A glutamate sits on a loop of the target, just past two prolines and a glycine, and offers a negative charge to any binder that approaches. The target is a glyoxalase-like domain-containing protein, and the binder is a nanobody.

Target sequence: MHRSRVSTVLIDVPREQASRSAQFWAGALGVRADSPPGEPQYVTLHGALPGLVTAVQALEEGEARYHLDIETDDVDAEVERLVGLGAVEESSWQGCRTLRVPGGQLVCVIPLHSDPDEFAARATSWP

Starting nanobody: QVQLQESGGGLVQAGGSLRLSCAASGNIPSYYRMGWYRQAPGKEREFVAAIYYDGSTNYADSVKGRFTISRDNAKNTVYLQMNSLKPEDTAVYYCASRFGEYWGQGTQVTVSS

Modelled complex:
């Protein structure tokens, strides 16, 4: 038994477009935007989607896209569950597991990072 | 509400060492990333070090080779070992979650020349 929820929306853009994209989205959504100290590849769009972290991510390679993070209290179990539904694991980085799902999109499975009450209120339990 | 409490600050001479601790009250959901930050008087808060769920770490260039971040999950505590301290390291040091959802109250580190 484990739990998971969508926690984060990433707006992925080529590195050379990241500054312009972040300015566009901050203006379009009317939100404050800044980078976490020490992580300039991310620009957080504060409060853009209620209950979710929303950020622009500068890509070193690849085309502009969106992806979601799935937050879970058991990374291995959630990856196994998604693979059973047809996802293919492609990589991992800093404890995040990146999967490609049917349709070609990316999902990152990540450990807990939300307020415990928010996670408990929004997460789905899996057998 | 989850709270973070820093400790271990103090006055030390240049070349000395300190170990800072960040203890969490209650269960912290920030296993993904915890970090140390610092703010000197009249300056903006800056990143010092981070530790991720898989144990990987990231450091600001100004502290690489001198500071080491670690954690003890059984004690729900994150540490910053600061060696070869310089007067430039004088600041209030904070622990915090990745996006600033939880901040500690800070601990003063003063390095005298």

That glutamate is E39, numbering each chain sequentially rather than by an antibody scheme. At the start it forms salt bridges with the binder's R33 and R98 and a hydrogen bond with its Y52. Nothing here is measured in a lab: both the structures and the verdicts on mutations are computed predictions. Each trial mutates the baseline, the best design so far.

Trial 1, R33W/Y52D/D54G, ranks far worse. The mutations remove the binder's R33 salt bridge, put an acid where Y52 meets the target's E39, and delete a side chain lying against the target's Q94 and G95. No reliable pose emerges, and any of the three could be responsible.

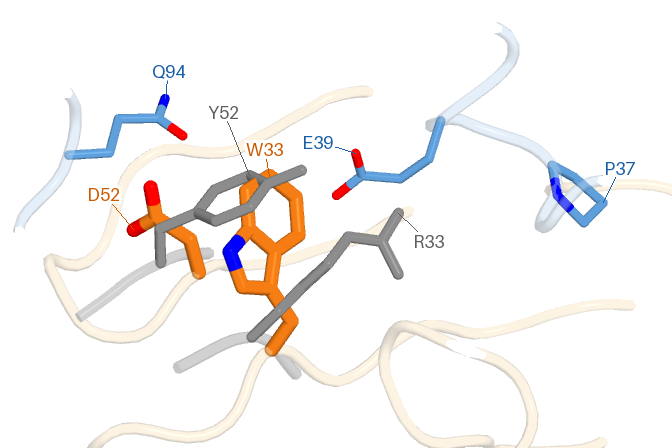
R33W and Y52D beside target P37, E39 and Q94, with old side chains gray, new ones orange and target residues blue. Dashes in these pictures mark polar contacts in a single prediction; only those that persist from model to model count as bonds in the text.

Trial 2 makes Y52L alone, and the modelled interaction gets weaker. This CDR2 tyrosine rests on the target's Q94 as well as bonding to E39. Leucine has neither the ring nor the hydroxyl, which may explain why the pose becomes uncertain.

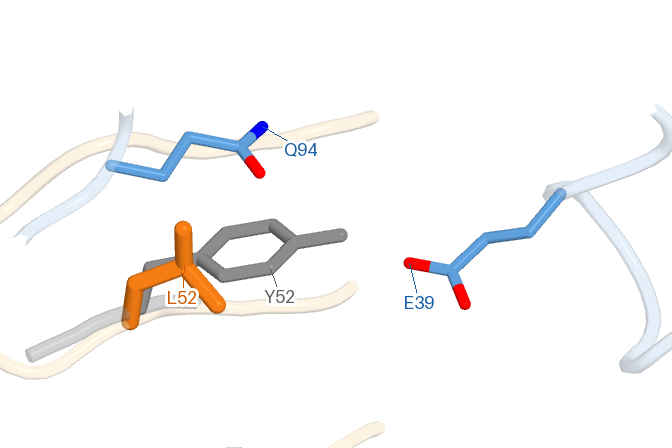
Y52L laid onto the earlier pose, near target E39 and Q94.

With Y102H in trial 3, the modelled interface improves. The CDR3 tyrosine lies against the target's D115, which histidine only grazes, while the binder's Y32 gains contact with the target's Q94. The local contacts offer no clear reason for the gain. H102 joins the baseline.

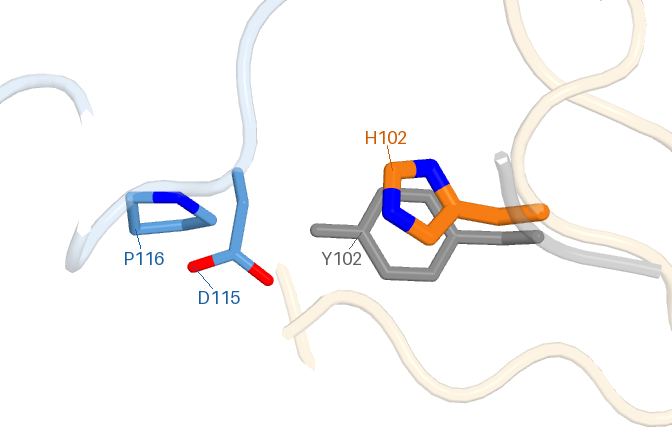
Y102H with target D115 and P116.

Trial 4, Y31L/S56N/F99R, is strongly disfavored by the calculation. The binder's Y31 touches the target's H113 and hydrogen-bonds to the S114 backbone, whereas S56 only brushes Q94. F99 nestles among the target's P36, Y42 and V53, a largely nonpolar patch that probably suits arginine poorly, though that mutation is not isolated.

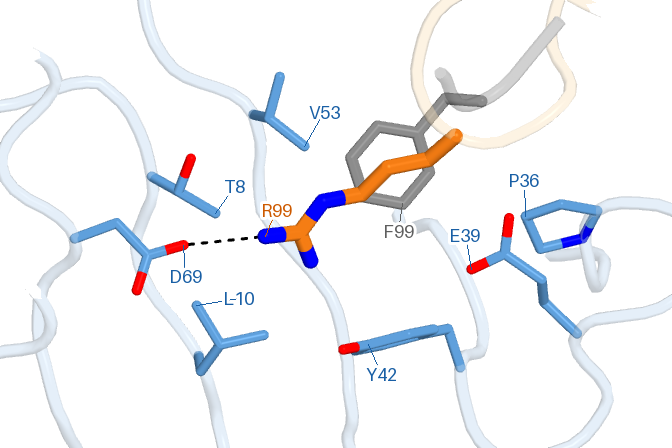
F99R among target residues including P36, Y42 and V53.

In trial 5, Y32T/Y52V/R98W, the modelled interface deteriorates sharply. The binder's Y32 spans the target's Q94, C96, I110 and P111, and Y52 also covers Q94. Short, branched replacements probably cannot fill that space, while tryptophan may crowd the spot where R98 now makes only light contact.

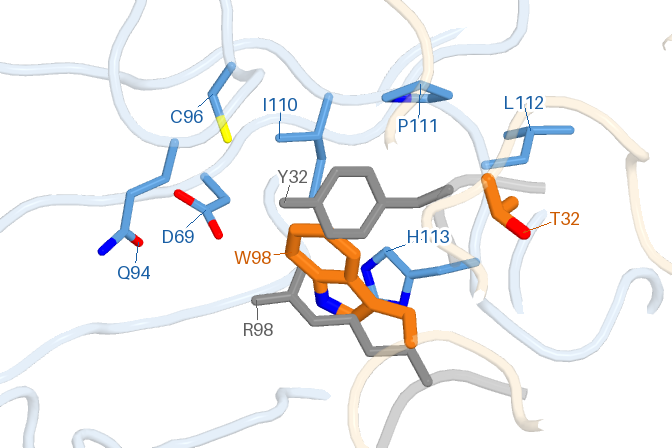
Y32T and R98W with target D69, Q94, C96 and I110 through H113.

Trial 6, G100T, ranks about the same. Neither residue holds a steady contact with the target, although the binder's Y53 and R98 pick up contacts with the target's G95 and E39, respectively. The baseline keeps its glycine.

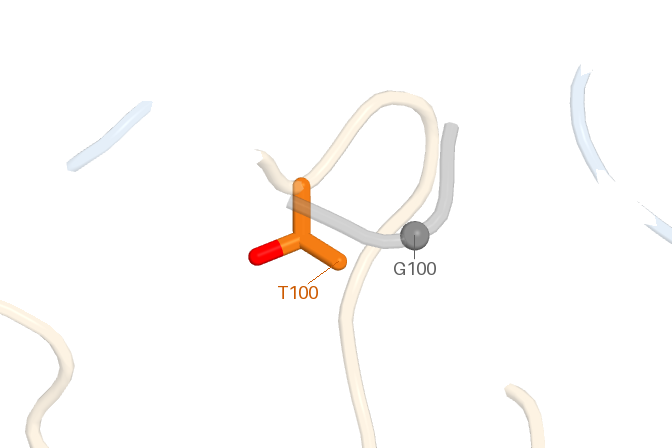
G100T, with no target residue close enough to draw.

F99P, in trial 7, is predicted to bind far worse. Proline takes the aromatic ring away from the target's P36, Y42 and V53 and also constrains the CDR3 backbone. Either effect could explain why the model finds no convincing pose.

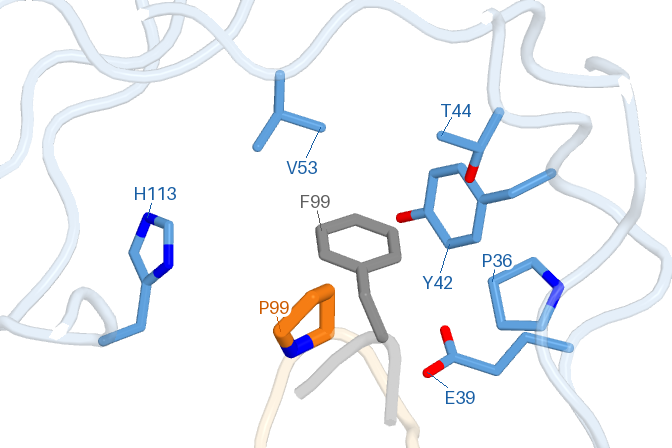
F99P near target residues including P36, Y42 and V53.

Trial 8 repeats Y52L on the current baseline, and it ranks far worse. Here the tyrosine leans on the target's Q94 without bonding to E39, suggesting that the ring's packing matters in its own right.

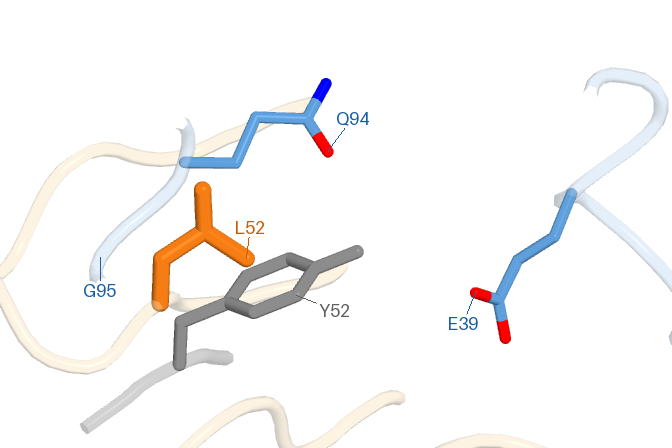
Y52L beside target E39, Q94 and G95.

Trial 9 combines Y53R/D54R/R98M, and the modelled interaction gets much weaker. In the baseline, Y53 meets the target's P111 and D54 hydrogen-bonds to its Q94 backbone. Adjacent arginines may be too bulky or too positive here, but their effect cannot be separated from the lost charge at binder position 98.

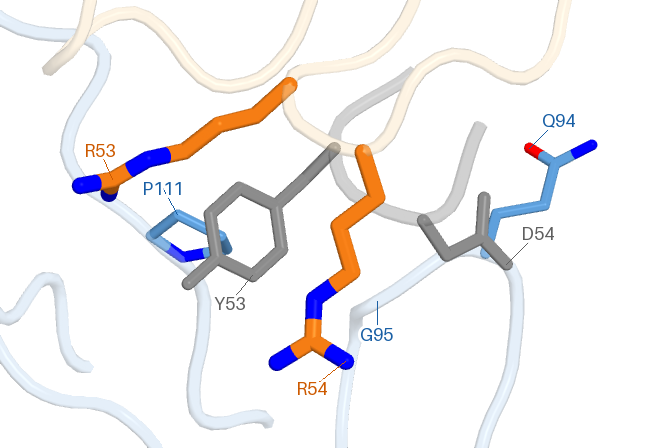
Y53R and D54R facing target Q94, G95 and P111.

Trial 10, Y53S/E101R, is favored by the calculation and becomes the baseline. Serine still reaches the target's P111. Where E101 only skims the target's V53 and H113, arginine settles against V53 and forms a salt bridge with E118. That charge pairing is a plausible source of the gain, although neither mutation is tested alone.

Elsewhere, the binder's R33, N58 and R98 gain hydrogen bonds to the target's G38 backbone, Q94 and Y42, respectively, while its Y32, F47 and F99 each give up some packing.

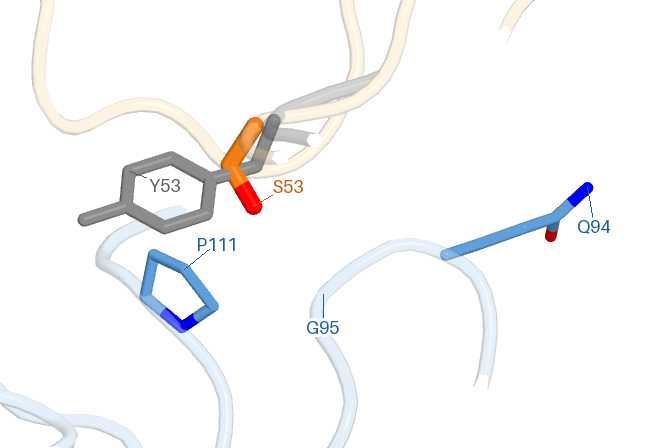
Y53S near target Q94, G95 and P111.

With Y52D/D54H, trial 11 ranks far worse. Y52 now both touches and hydrogen-bonds to the target's Q94, and D54 bonds to the G95 backbone. Trading a ring for an acid, and an acid for a ring, probably spoils the fit to this loop.

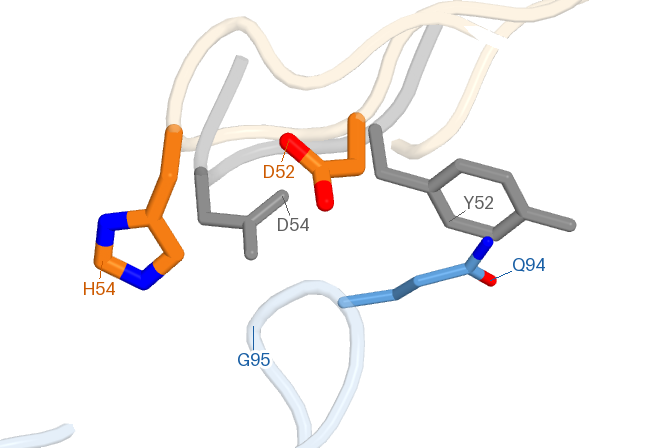
Y52D and D54H against target Q94 and G95.

Trial 12 brings Y31H/R98S, and the modelled interface deteriorates badly. By now the binder's R98 has a salt bridge to the target's D69, a hydrogen bond to Y42 and contact with H113. Serine is presumably too short to replace these, and histidine may also lose Y31's bond to the target's S114 backbone.

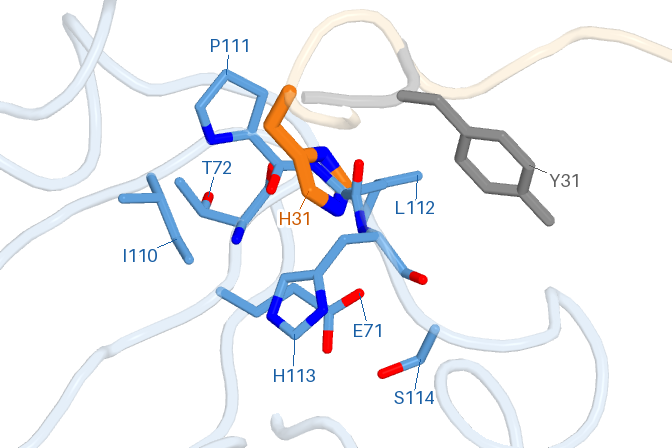
Y31H laid onto the earlier pose, near target residues including H113 and S114.

S30A/Y31F/H102Y, in trial 13, is predicted to bind better and is carried forward. A30, like the serine before it, hardly reaches the target's L112. F31 gives up a hydrogen bond but lies against H113 and S114, so the hydroxyl appears dispensable. The restored Y102 covers the target's S114 and D115 and bonds to the D115 backbone, and the binder's V2 also engages D115.

These gains seem to outweigh some lost packing and the approach of the binder's R101 to the target's like-charged R5. Since histidine is favored in trial 3, tyrosine's return may depend on its new surroundings or simply ride along with the other mutations.

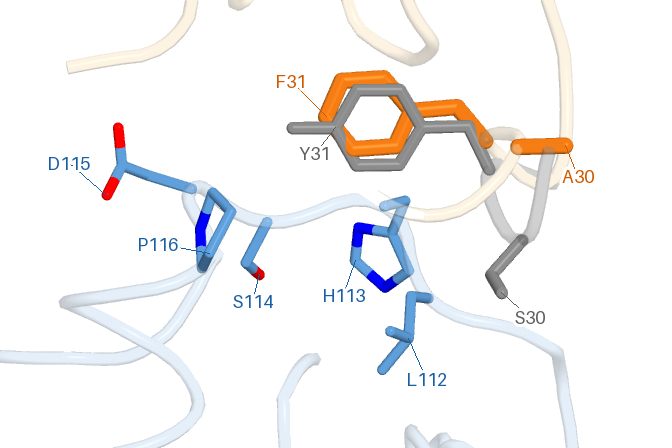
S30A and Y31F along target L112 through P116.

Trial 14 revisits G100T, and the modelled interaction gets stronger. Glycine only brushes the target's P36 and E39, while threonine rests on P37. The binder's R98 also gains packing with the target's H113, though R101 loses a hydrogen bond to S114. The contrast with trial 6 suggests that intervening mutations bring this position within reach of the target. T100 enters the baseline.

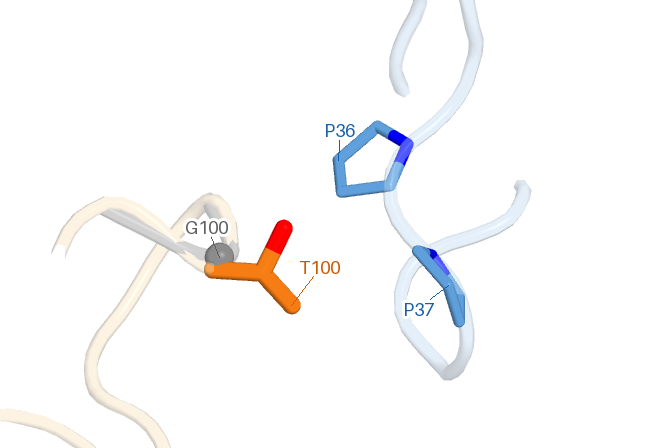
G100T beside target P36 and P37.

Trial 15, Y52D/S53Y/T100G, is heavily disfavored by the calculation. It removes the ring on the target's Q94 and the threonine on P37, and restores bulk near P111. Y53 and G100 both occur in earlier baselines, making Y52D the likeliest culprit.

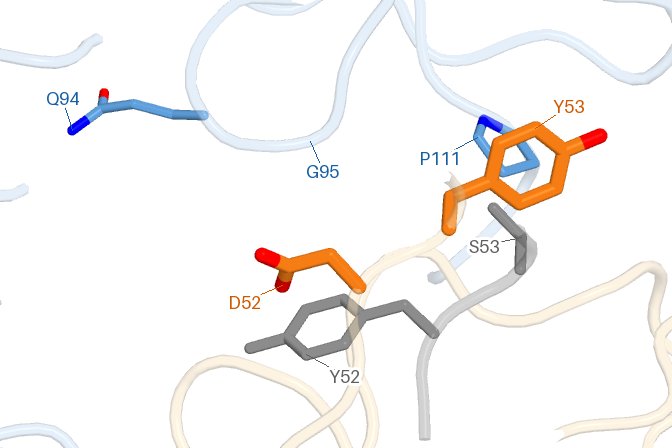
Y52D and S53Y with target Q94, G95 and P111.

In trial 16, I28P/Y52L/R98K ranks far worse. The binder's I28 contacts the target's P116, and proline could reshape CDR1. Lysine keeps R98's charge but may not bridge the target's D69 and Y42 as arginine does. Y52L, already disfavored alone, could be enough to explain the drop.

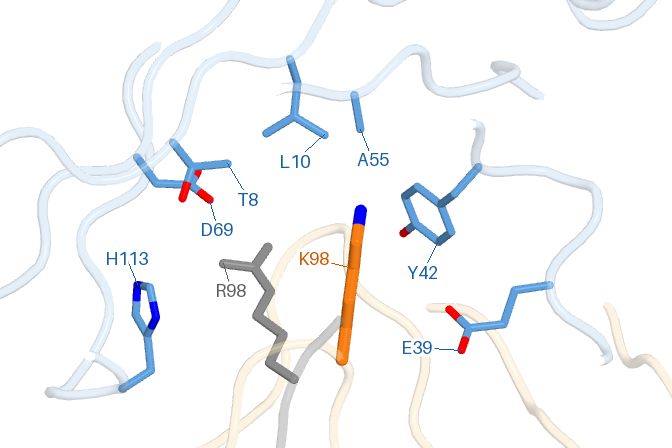
R98K among target residues including Y42, D69 and H113.

Trial 17 makes Y102I, and the modelled interaction gets much weaker. An isoleucine side chain cannot hydrogen-bond to the target's D115 backbone, and its branched shape may fit along S114 and D115 less well than the flat rings of tyrosine or histidine.

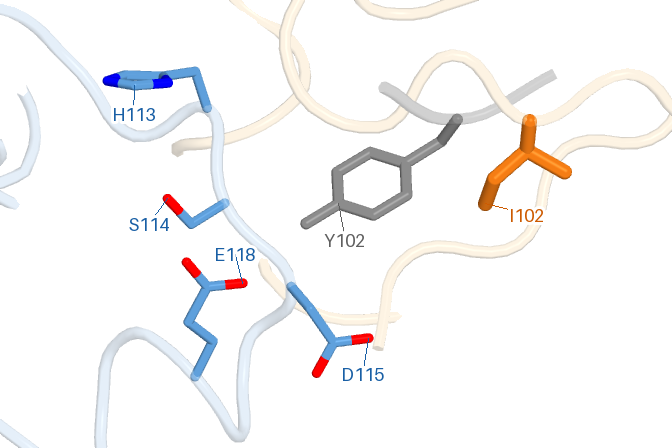
Y102I laid onto the earlier pose, near target H113, S114, D115 and E118.

The best design is the baseline from trial 14. It carries S30A/Y31F/Y53S/G100T/E101R, ranks far better than the start and has a confidently predicted interface.

Final nanobody: QVQLQESGGGLVQAGGSLRLSCAASGNIPAFYRMGWYRQAPGKEREFVAAIYSDGSTNYADSVKGRFTISRDNAKNTVYLQMNSLKPEDTAVYYCASRFTRYWGQGTQVTVSS

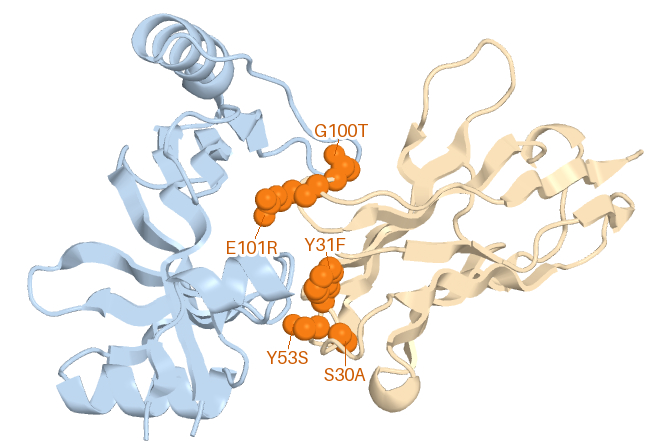
The final complex, with the target pale blue, the binder pale orange and side chains that differ from the start as orange spheres.

The predictions favor a binder with rings in key places: Y52 on the target's Q94, F99 against T8, Y42 and V53, and tyrosine or histidine at 102 beside D115. Aromatics at binder positions 31 and 32 line the target's P111 to S114 stretch, and D54 bonds to its G95 backbone. Arginines at 33, 98 and 101 pair with the target's E39, D69 and E118, respectively. Only the first three of these positions are tested singly, so the others rest on modelled contacts and combined mutations.

Small residues are accepted at binder positions 30 and 53, and threonine is favored at 100 once it can reach the target's P37. The calculations argue against leucine at 52, proline at 99 and isoleucine at 102, and against combinations that put an acid at 52, add charge at 99, or replace D54 or R98.